Engineer: The target is an HTH tetR-type domain-containing protein, possibly one domain of it: MAENRARLIRAARKAFATQGYAEASMDELTAAVGLTRGALYHNFEDKKGLLWAVVEQIDGEMAERLRIVREQAPSPWLGLLAEGSAYIEMALEPEIQRIMLLDGPAVLGDPSQWPGENACLEITMRTIRALIEEGIVKPVDVEAAGRLLNGAALSAALWVAAADDPRSVLSKAVDAFRALASGLLREAREPA

The starting minibinder is: SAEEIREKARELIARAKKASSPEERREVRREFRELAEELEENRDAFSLLELVYLQGYPDLYGR

Structure prediction before any mutation:
Amino acid sequence: MAENRARLIRAARKAFATQGYAEASMDELTAAVGLTRGALYHNFEDKKGLLWAVVEQIDGEMAERLRIVREQAPSPWLGLLAEGSAYIEMALEPEIQRIMLLDGPAVLGDPSQWPGENACLEITMRTIRALIEEGIVKPVDVEAAGRLLNGAALSAALWVAAADDPRSVLSKAVDAFRALASGLLREAREPA
Amino acid sequence: SAEEIREKARELIARAKKASSPEERREVRREFRELAEELEENRDAFSLLELVYLQGYPDLYGR
Repeated sequence: MAENRARLIRAARKAFATQGYAEASMDELTAAVGLTRGALYHNFEDKKGLLWAVVEQIDGEMAERLRIVREQAPSPWLGLLAEGSAYIEMALEPEIQRIMLLDGPAVLGDPSQWPGENACLEITMRTIRALIEEGIVKPVDVEAAGRLLNGAALSAALWVAAADDPRSVLSKAVDAFRALASGLLREAREPA
Repeated sequence: SAEEIREKARELIARAKKASSPEERREVRREFRELAEELEENRDAFSLLELVYLQGYPDLYGR
């Protein structure tokens, strides 16, 4: 059961990345892994359910990569910027671009409402709360700031993914993300 | 070259951590602006994370 589910997800992920969601065939997927249609429907109700499982797997991989970026940063503030920037850069990766940022939203709906986004929000809020306590970030509402910051990163990633020239858009998106996020910083004491 | 810019950045960050007078802080801020221009002119020589760190650090200066 668990092995068949994992094999189906691997095959679907490859098919969705190479053929796209619309063109991927569940009959061809079951044939490719040597499973029956009964085994397929025992594990997944329909193609959309299979897409959710693929999205969940990719999201977990992305979250782990972003955790490493955040934890290796020289400070919590630079970690927040690096995490958001790395997330936006992932929009250049063909698999993430197609499945997570183009087909996924078209089929599954608003990515800001996906379970993985909620987990990301909790992490961002924890970081913002710590930065407020350290006097680095303005005393703003933590949930509002977290939602707006994560929303900006998502919007940037969607823009990069849909652009004719994603690489030329990437630098603009990341620079703007940093500028927007920096609005949360407490004003430094300045000599004139 | 990119390595010359990295060395400038390291030295400037070290000076920023030690700056104690208003004059020293103004000079460090001026040099960060110059560094930002050099980074922009040489973006292709740096990874995204390098740029984020080097461009983001000055925002924290004086905190």

Analyst: All structures and binding effects here are computer predictions, not laboratory measurements.

Engineer: What does Gln55→Arg/Asp59→Ser do to the binder?

Analyst: It is predicted to be strongly deleterious. Gln55 rests against the target's Arg178, while Asp59 forms a salt bridge with that arginine and hydrogen-bonds to target Ser182. The new design has no reliable placement, perhaps because Arg55 brings positive charge toward Arg178 just as the acid disappears.

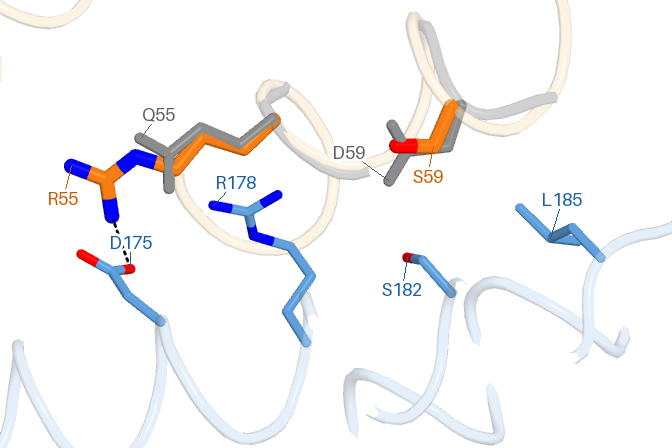
Gln55→Arg/Asp59→Ser near target Arg178 and Ser182, with old side chains gray, new ones orange and target residues blue. These views use one predicted model apiece and draw its polar contacts as dashes; the discussion ignores those that don't recur across predictions.

Engineer: And Pro22→Phe/Arg26→Pro/Val52→Leu?

Analyst: Expected affinity falls sharply, and the complex becomes uncertain. Originally, Pro22 grazes target Pro191, Arg26 hydrogen-bonds to target Ala192's backbone, and Val52 sits against target Leu81 and Ala82. Proline could disrupt the second helix, or leucine could crowd the interface.

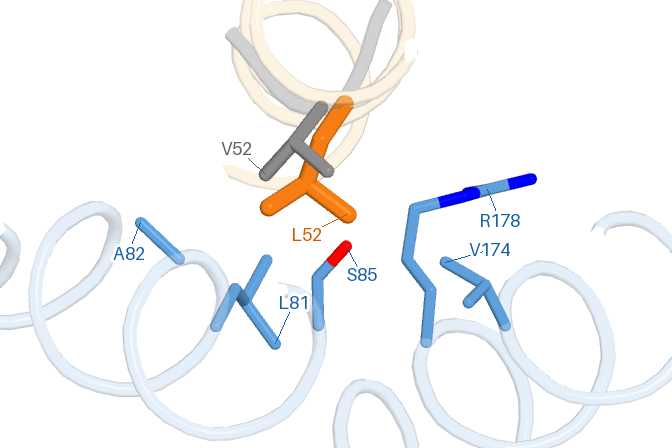
Val52→Leu beside target Leu81, Ala82 and Ser85.

Engineer: What about Arg29→Tyr/Arg63→Glu?

Analyst: That is a poorer predicted binder, with no dependable pose. Arg29 only brushes the target's tail, but Arg63 lies against target Arg186 and hydrogen-bonds to its backbone. Glutamate cannot donate that bond, which may matter.

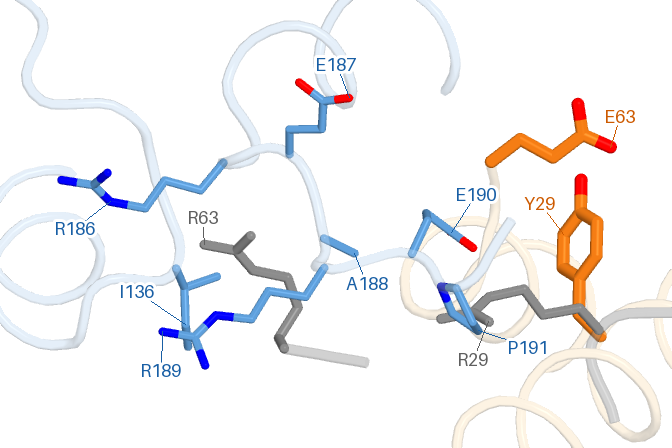
Arg29→Tyr/Arg63→Glu overlaid on the baseline pose, near target Arg186, Arg189 and Pro191.

Engineer: How does Leu49→Lys/Tyr53→Arg/Tyr61→Asp fare?

Analyst: It is expected to reduce affinity greatly. In the baseline, Leu49 meets target Ala82, Tyr53 covers target Ala73 and Pro74, and Tyr61 skims target Ala188. Charges probably suit these nonpolar surfaces badly, though no clear pose emerges to confirm it.

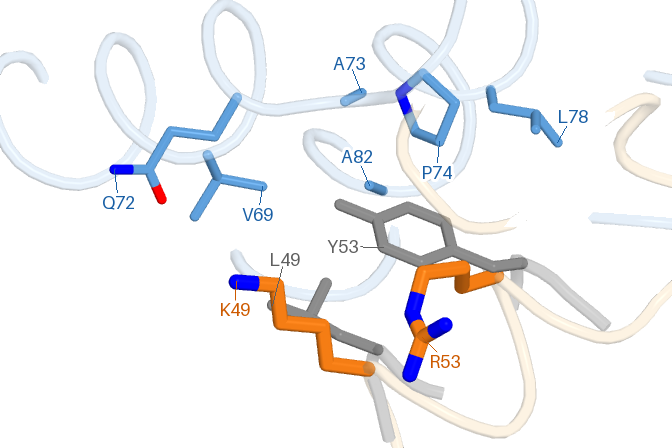
Leu49→Lys/Tyr53→Arg overlaid on the baseline pose, near target Ala73, Pro74 and Ala82.

Engineer: Arg29→Lys/Arg43→Met?

Analyst: This is a much poorer predicted binder, and its position is unresolved. Lysine preserves the charge at a marginal contact, whereas methionine cannot make Arg43's salt bridge with target Asp175, so that loss is the likelier cause.

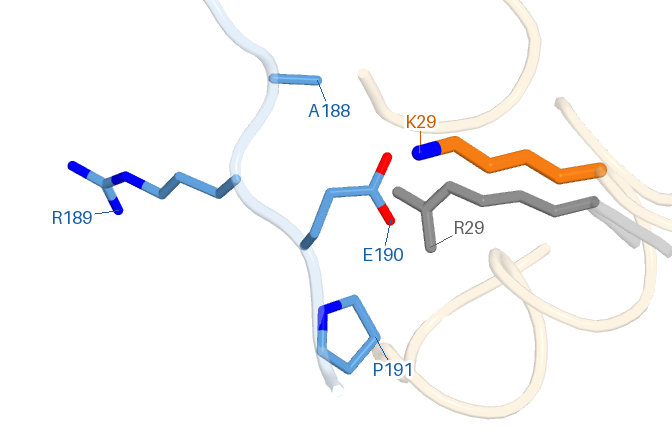
Arg29→Lys overlaid on the baseline pose, near target Arg189 and Pro191.

Engineer: What happens with Arg26→Leu/Leu49→Thr/Asp59→His?

Analyst: The combination is predicted to be deleterious. Leu26 loses the hydrogen bond to target Ala192, and Thr49 loses contact with target Ala82. His59 leans on target Leu185 instead of engaging Arg178 and Ser182, apparently too little compensation.

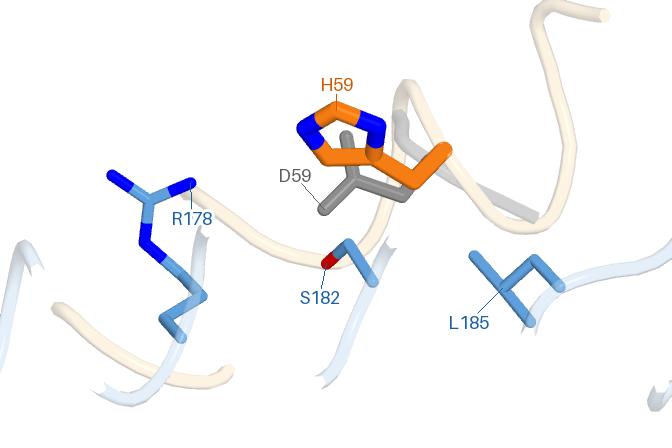
Asp59→His among target Arg178, Ser182 and Leu185.

Engineer: And Tyr53→Lys/Gln55→Glu/Arg63→Lys?

Analyst: Predicted affinity drops steeply, with no trustworthy complex. Glutamate might seem a good partner for target Arg178, but the design also gives up the ring over target Ala73 and Pro74 and shortens the side chain reaching target Arg186. Their effects cannot be separated.

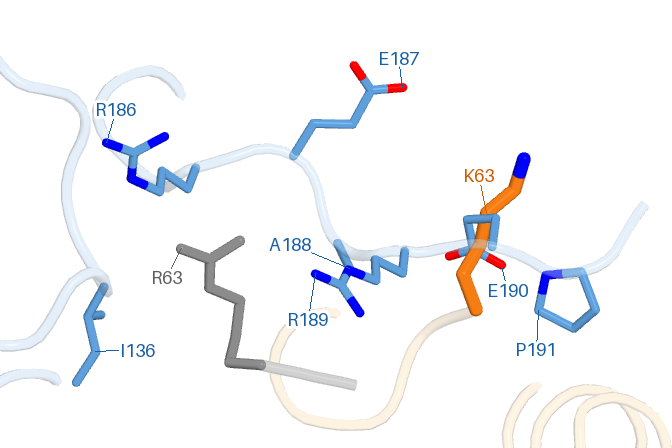
Arg63→Lys overlaid on the baseline pose, near target Arg186.

Engineer: What about Ser1→Gly/Glu11→Pro/Pro22→Ala?

Analyst: This is predicted to be beneficial and becomes the baseline. Positions 1 and 11 make no lasting target contact before or after, and Ala22 loses proline's faint touch on target Pro191. The contacts don't explain the gain.

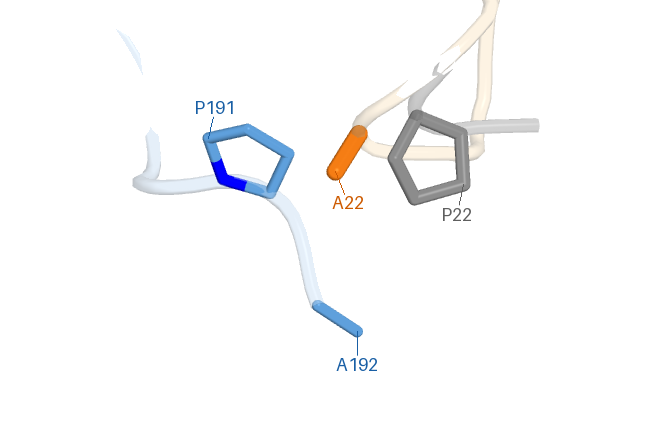
Pro22→Ala near target Pro191 and Ala192.

Engineer: How does Arg29→Ala/Pro58→Val compare with that?

Analyst: It is expected to enhance affinity greatly, and both changes carry forward. Neither position contacts the target steadily, before or after. Elsewhere, binder Val52 shifts from target Ala82 to Ser85, and binder Asp59 settles against target Ser182, while binder Leu48 and Leu60 leave target Ser85 and Leu78, respectively. Proline lacks the backbone hydrogen a helix uses, so replacing it may steady the third helix, though Ala29 could also contribute.

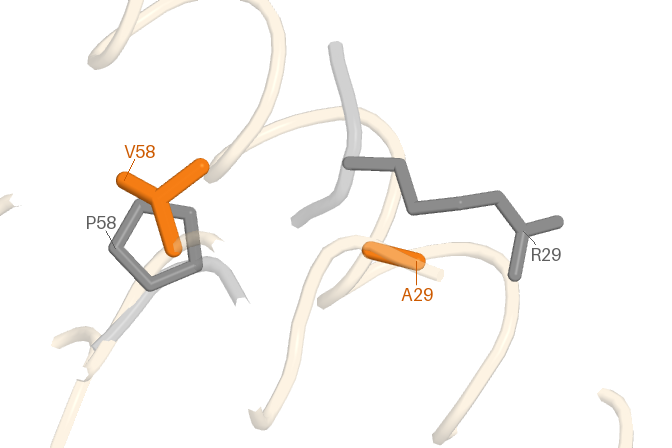
Arg29→Ala/Pro58→Val, with no target residue close enough to show.

Engineer: Leu49→Phe/Gly56→Glu/Leu60→Phe?

Analyst: The design is a far poorer predicted binder, without a credible pose. Leu49 now just brushes target Ala82, Gly56 lies close to target Trp77, Leu78, Leu81 and Arg178, and Leu60 nestles against target Trp77 and Ile136. Every replacement is larger, so crowding is plausible, especially where glycine was.

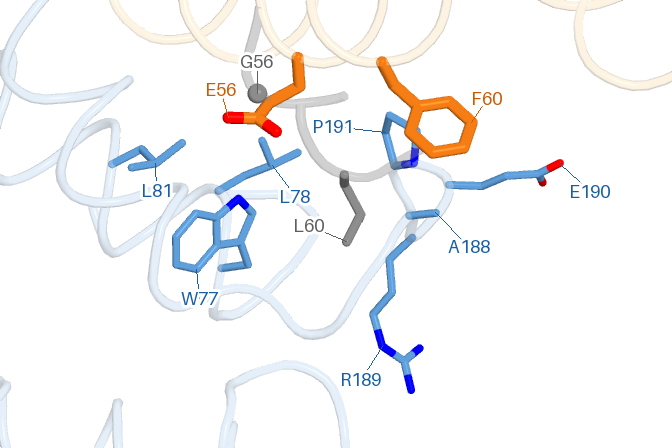
Gly56→Glu/Leu60→Phe near target Trp77, Leu78 and Leu81.

Engineer: What does Val52→Thr/Asp59→Ser do?

Analyst: It is predicted to be neutral, so the baseline stays. Threonine, shaped like valine, keeps target Leu81, reaches Ala82 and hydrogen-bonds to Ser85. Ser59 retains the hydrogen bond to target Ser182 but loses the Arg178 salt bridge. That bridge appears dispensable here, unless threonine offsets its loss.

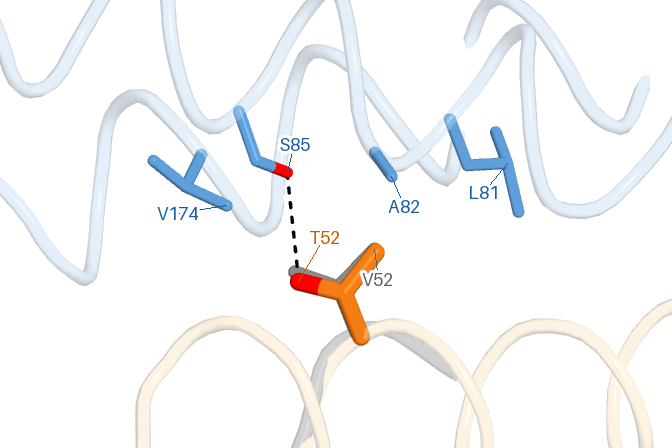
Val52→Thr beside target Leu81, Ala82 and Ser85.

Engineer: And Tyr57→Arg/Arg63→Met?

Analyst: A large reduction in affinity is expected, and the pose becomes unreliable. Tyr57 lies on target Leu78, while Arg63 touches target Leu185 and bonds to Arg186's backbone. Putting charge against leucine could hurt, as could losing that hydrogen bond.

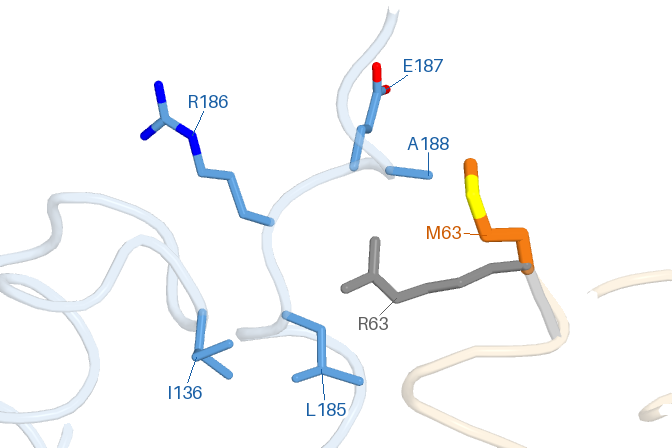
Arg63→Met overlaid on the baseline pose, near target Leu185 and Arg186.

Engineer: Pro11→Ala/Arg25→Lys?

Analyst: Predicted binding is essentially unchanged, and neither change is kept. Position 11 stays off the interface, and Lys25 loses arginine's contact with target Arg189, suggesting that contact adds little.

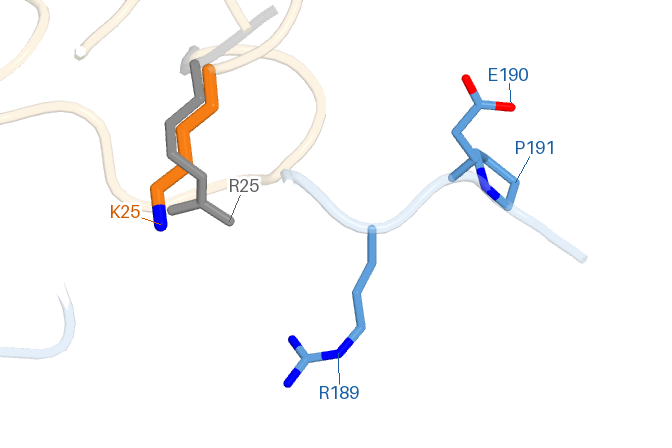
Arg25→Lys near target Arg189.

Engineer: How about Arg43→Leu/Leu60→Ala?

Analyst: This is predicted to be severely deleterious, leaving no convincing complex. Leucine cannot pair with target Asp175, and alanine is probably too short to fill Leu60's place against target Trp77 and Ile136. Either could be responsible.

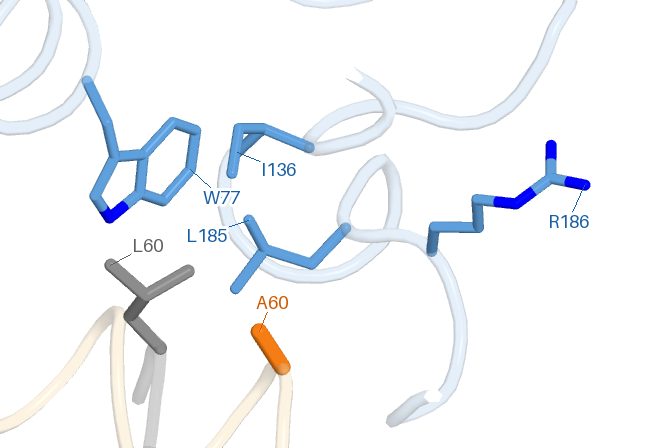
Leu60→Ala overlaid on the baseline pose, near target Trp77 and Ile136.

Engineer: And Arg43→Gln/Gly56→Ser?

Analyst: It is expected to reduce affinity substantially. Gln43 merely skims target Ser171, with the Asp175 salt bridge gone. Ser56 presses on target Leu81, putting a polar group where glycine allowed a close approach to nonpolar residues. Both may be costly.

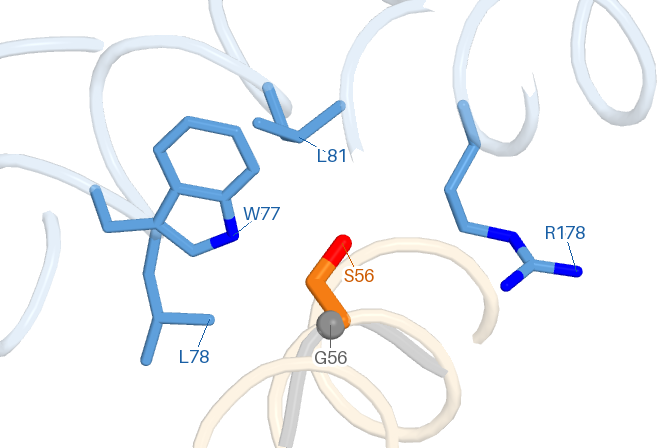
Gly56→Ser among target Trp77, Leu78, Leu81 and Arg178.

Engineer: What about Ala22→Lys/Tyr53→Phe/Arg63→Leu?

Analyst: That is a poorer predicted binder. Position 22, by now resting on target Pro191, trades that contact for a salt bridge with target Glu190. Phe53 keeps target Ala73, Pro74 and Leu78 and adds Ala82. Leu63, however, loses target Leu185 and the Arg186 backbone bond, which may outweigh the additions.

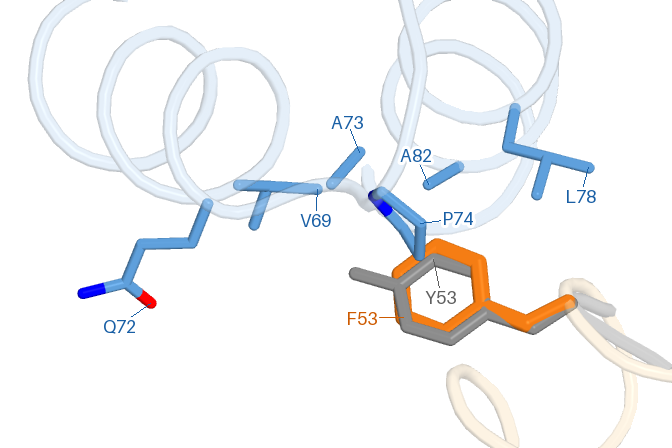
Tyr53→Phe near target Ala73, Pro74, Leu78 and Ala82.

Engineer: Which design is best overall?

Analyst: The one carrying Ser1→Gly/Glu11→Pro/Pro22→Ala/Arg29→Ala/Pro58→Val, a far better predicted binder than the start, with a confidently modelled interface: GAEEIREKARPLIARAKKASSAEERREVAREFRELAEELEENRDAFSLLELVYLQGYVDLYGR

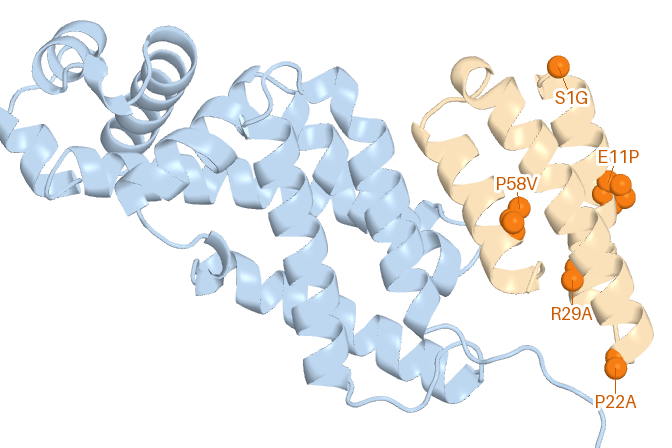
The final complex, with the target pale blue, the binder pale orange and changed side chains as orange spheres.

Engineer: What does this target want from a binder?

Analyst: The predictions favor a largely nonpolar face on the binder's third helix: Leu48 against target Glu89 and Val174, valine or threonine at 52 against target Leu81, aromatic rings at 53 and 57 over target Pro74 and Leu78, glycine at 56, and Leu60 against target Trp77 and Ile136.

Around that face, they favor Arg43 pairing with target Asp175, Gln55 meeting target Arg178, aspartate or serine at 59 bonding to target Ser182, and Arg63 reaching target Arg186's backbone. Every design replacing Arg43 or Arg63 fares worse, though changes always come in groups, so individual roles remain inferences.

The predictions disfavor charges on the nonpolar face, added bulk at 56 and resizing Leu60. The largest predicted gain comes from Ala29 and Val58 together, which suggests attending to the helices that hold the contacts in place.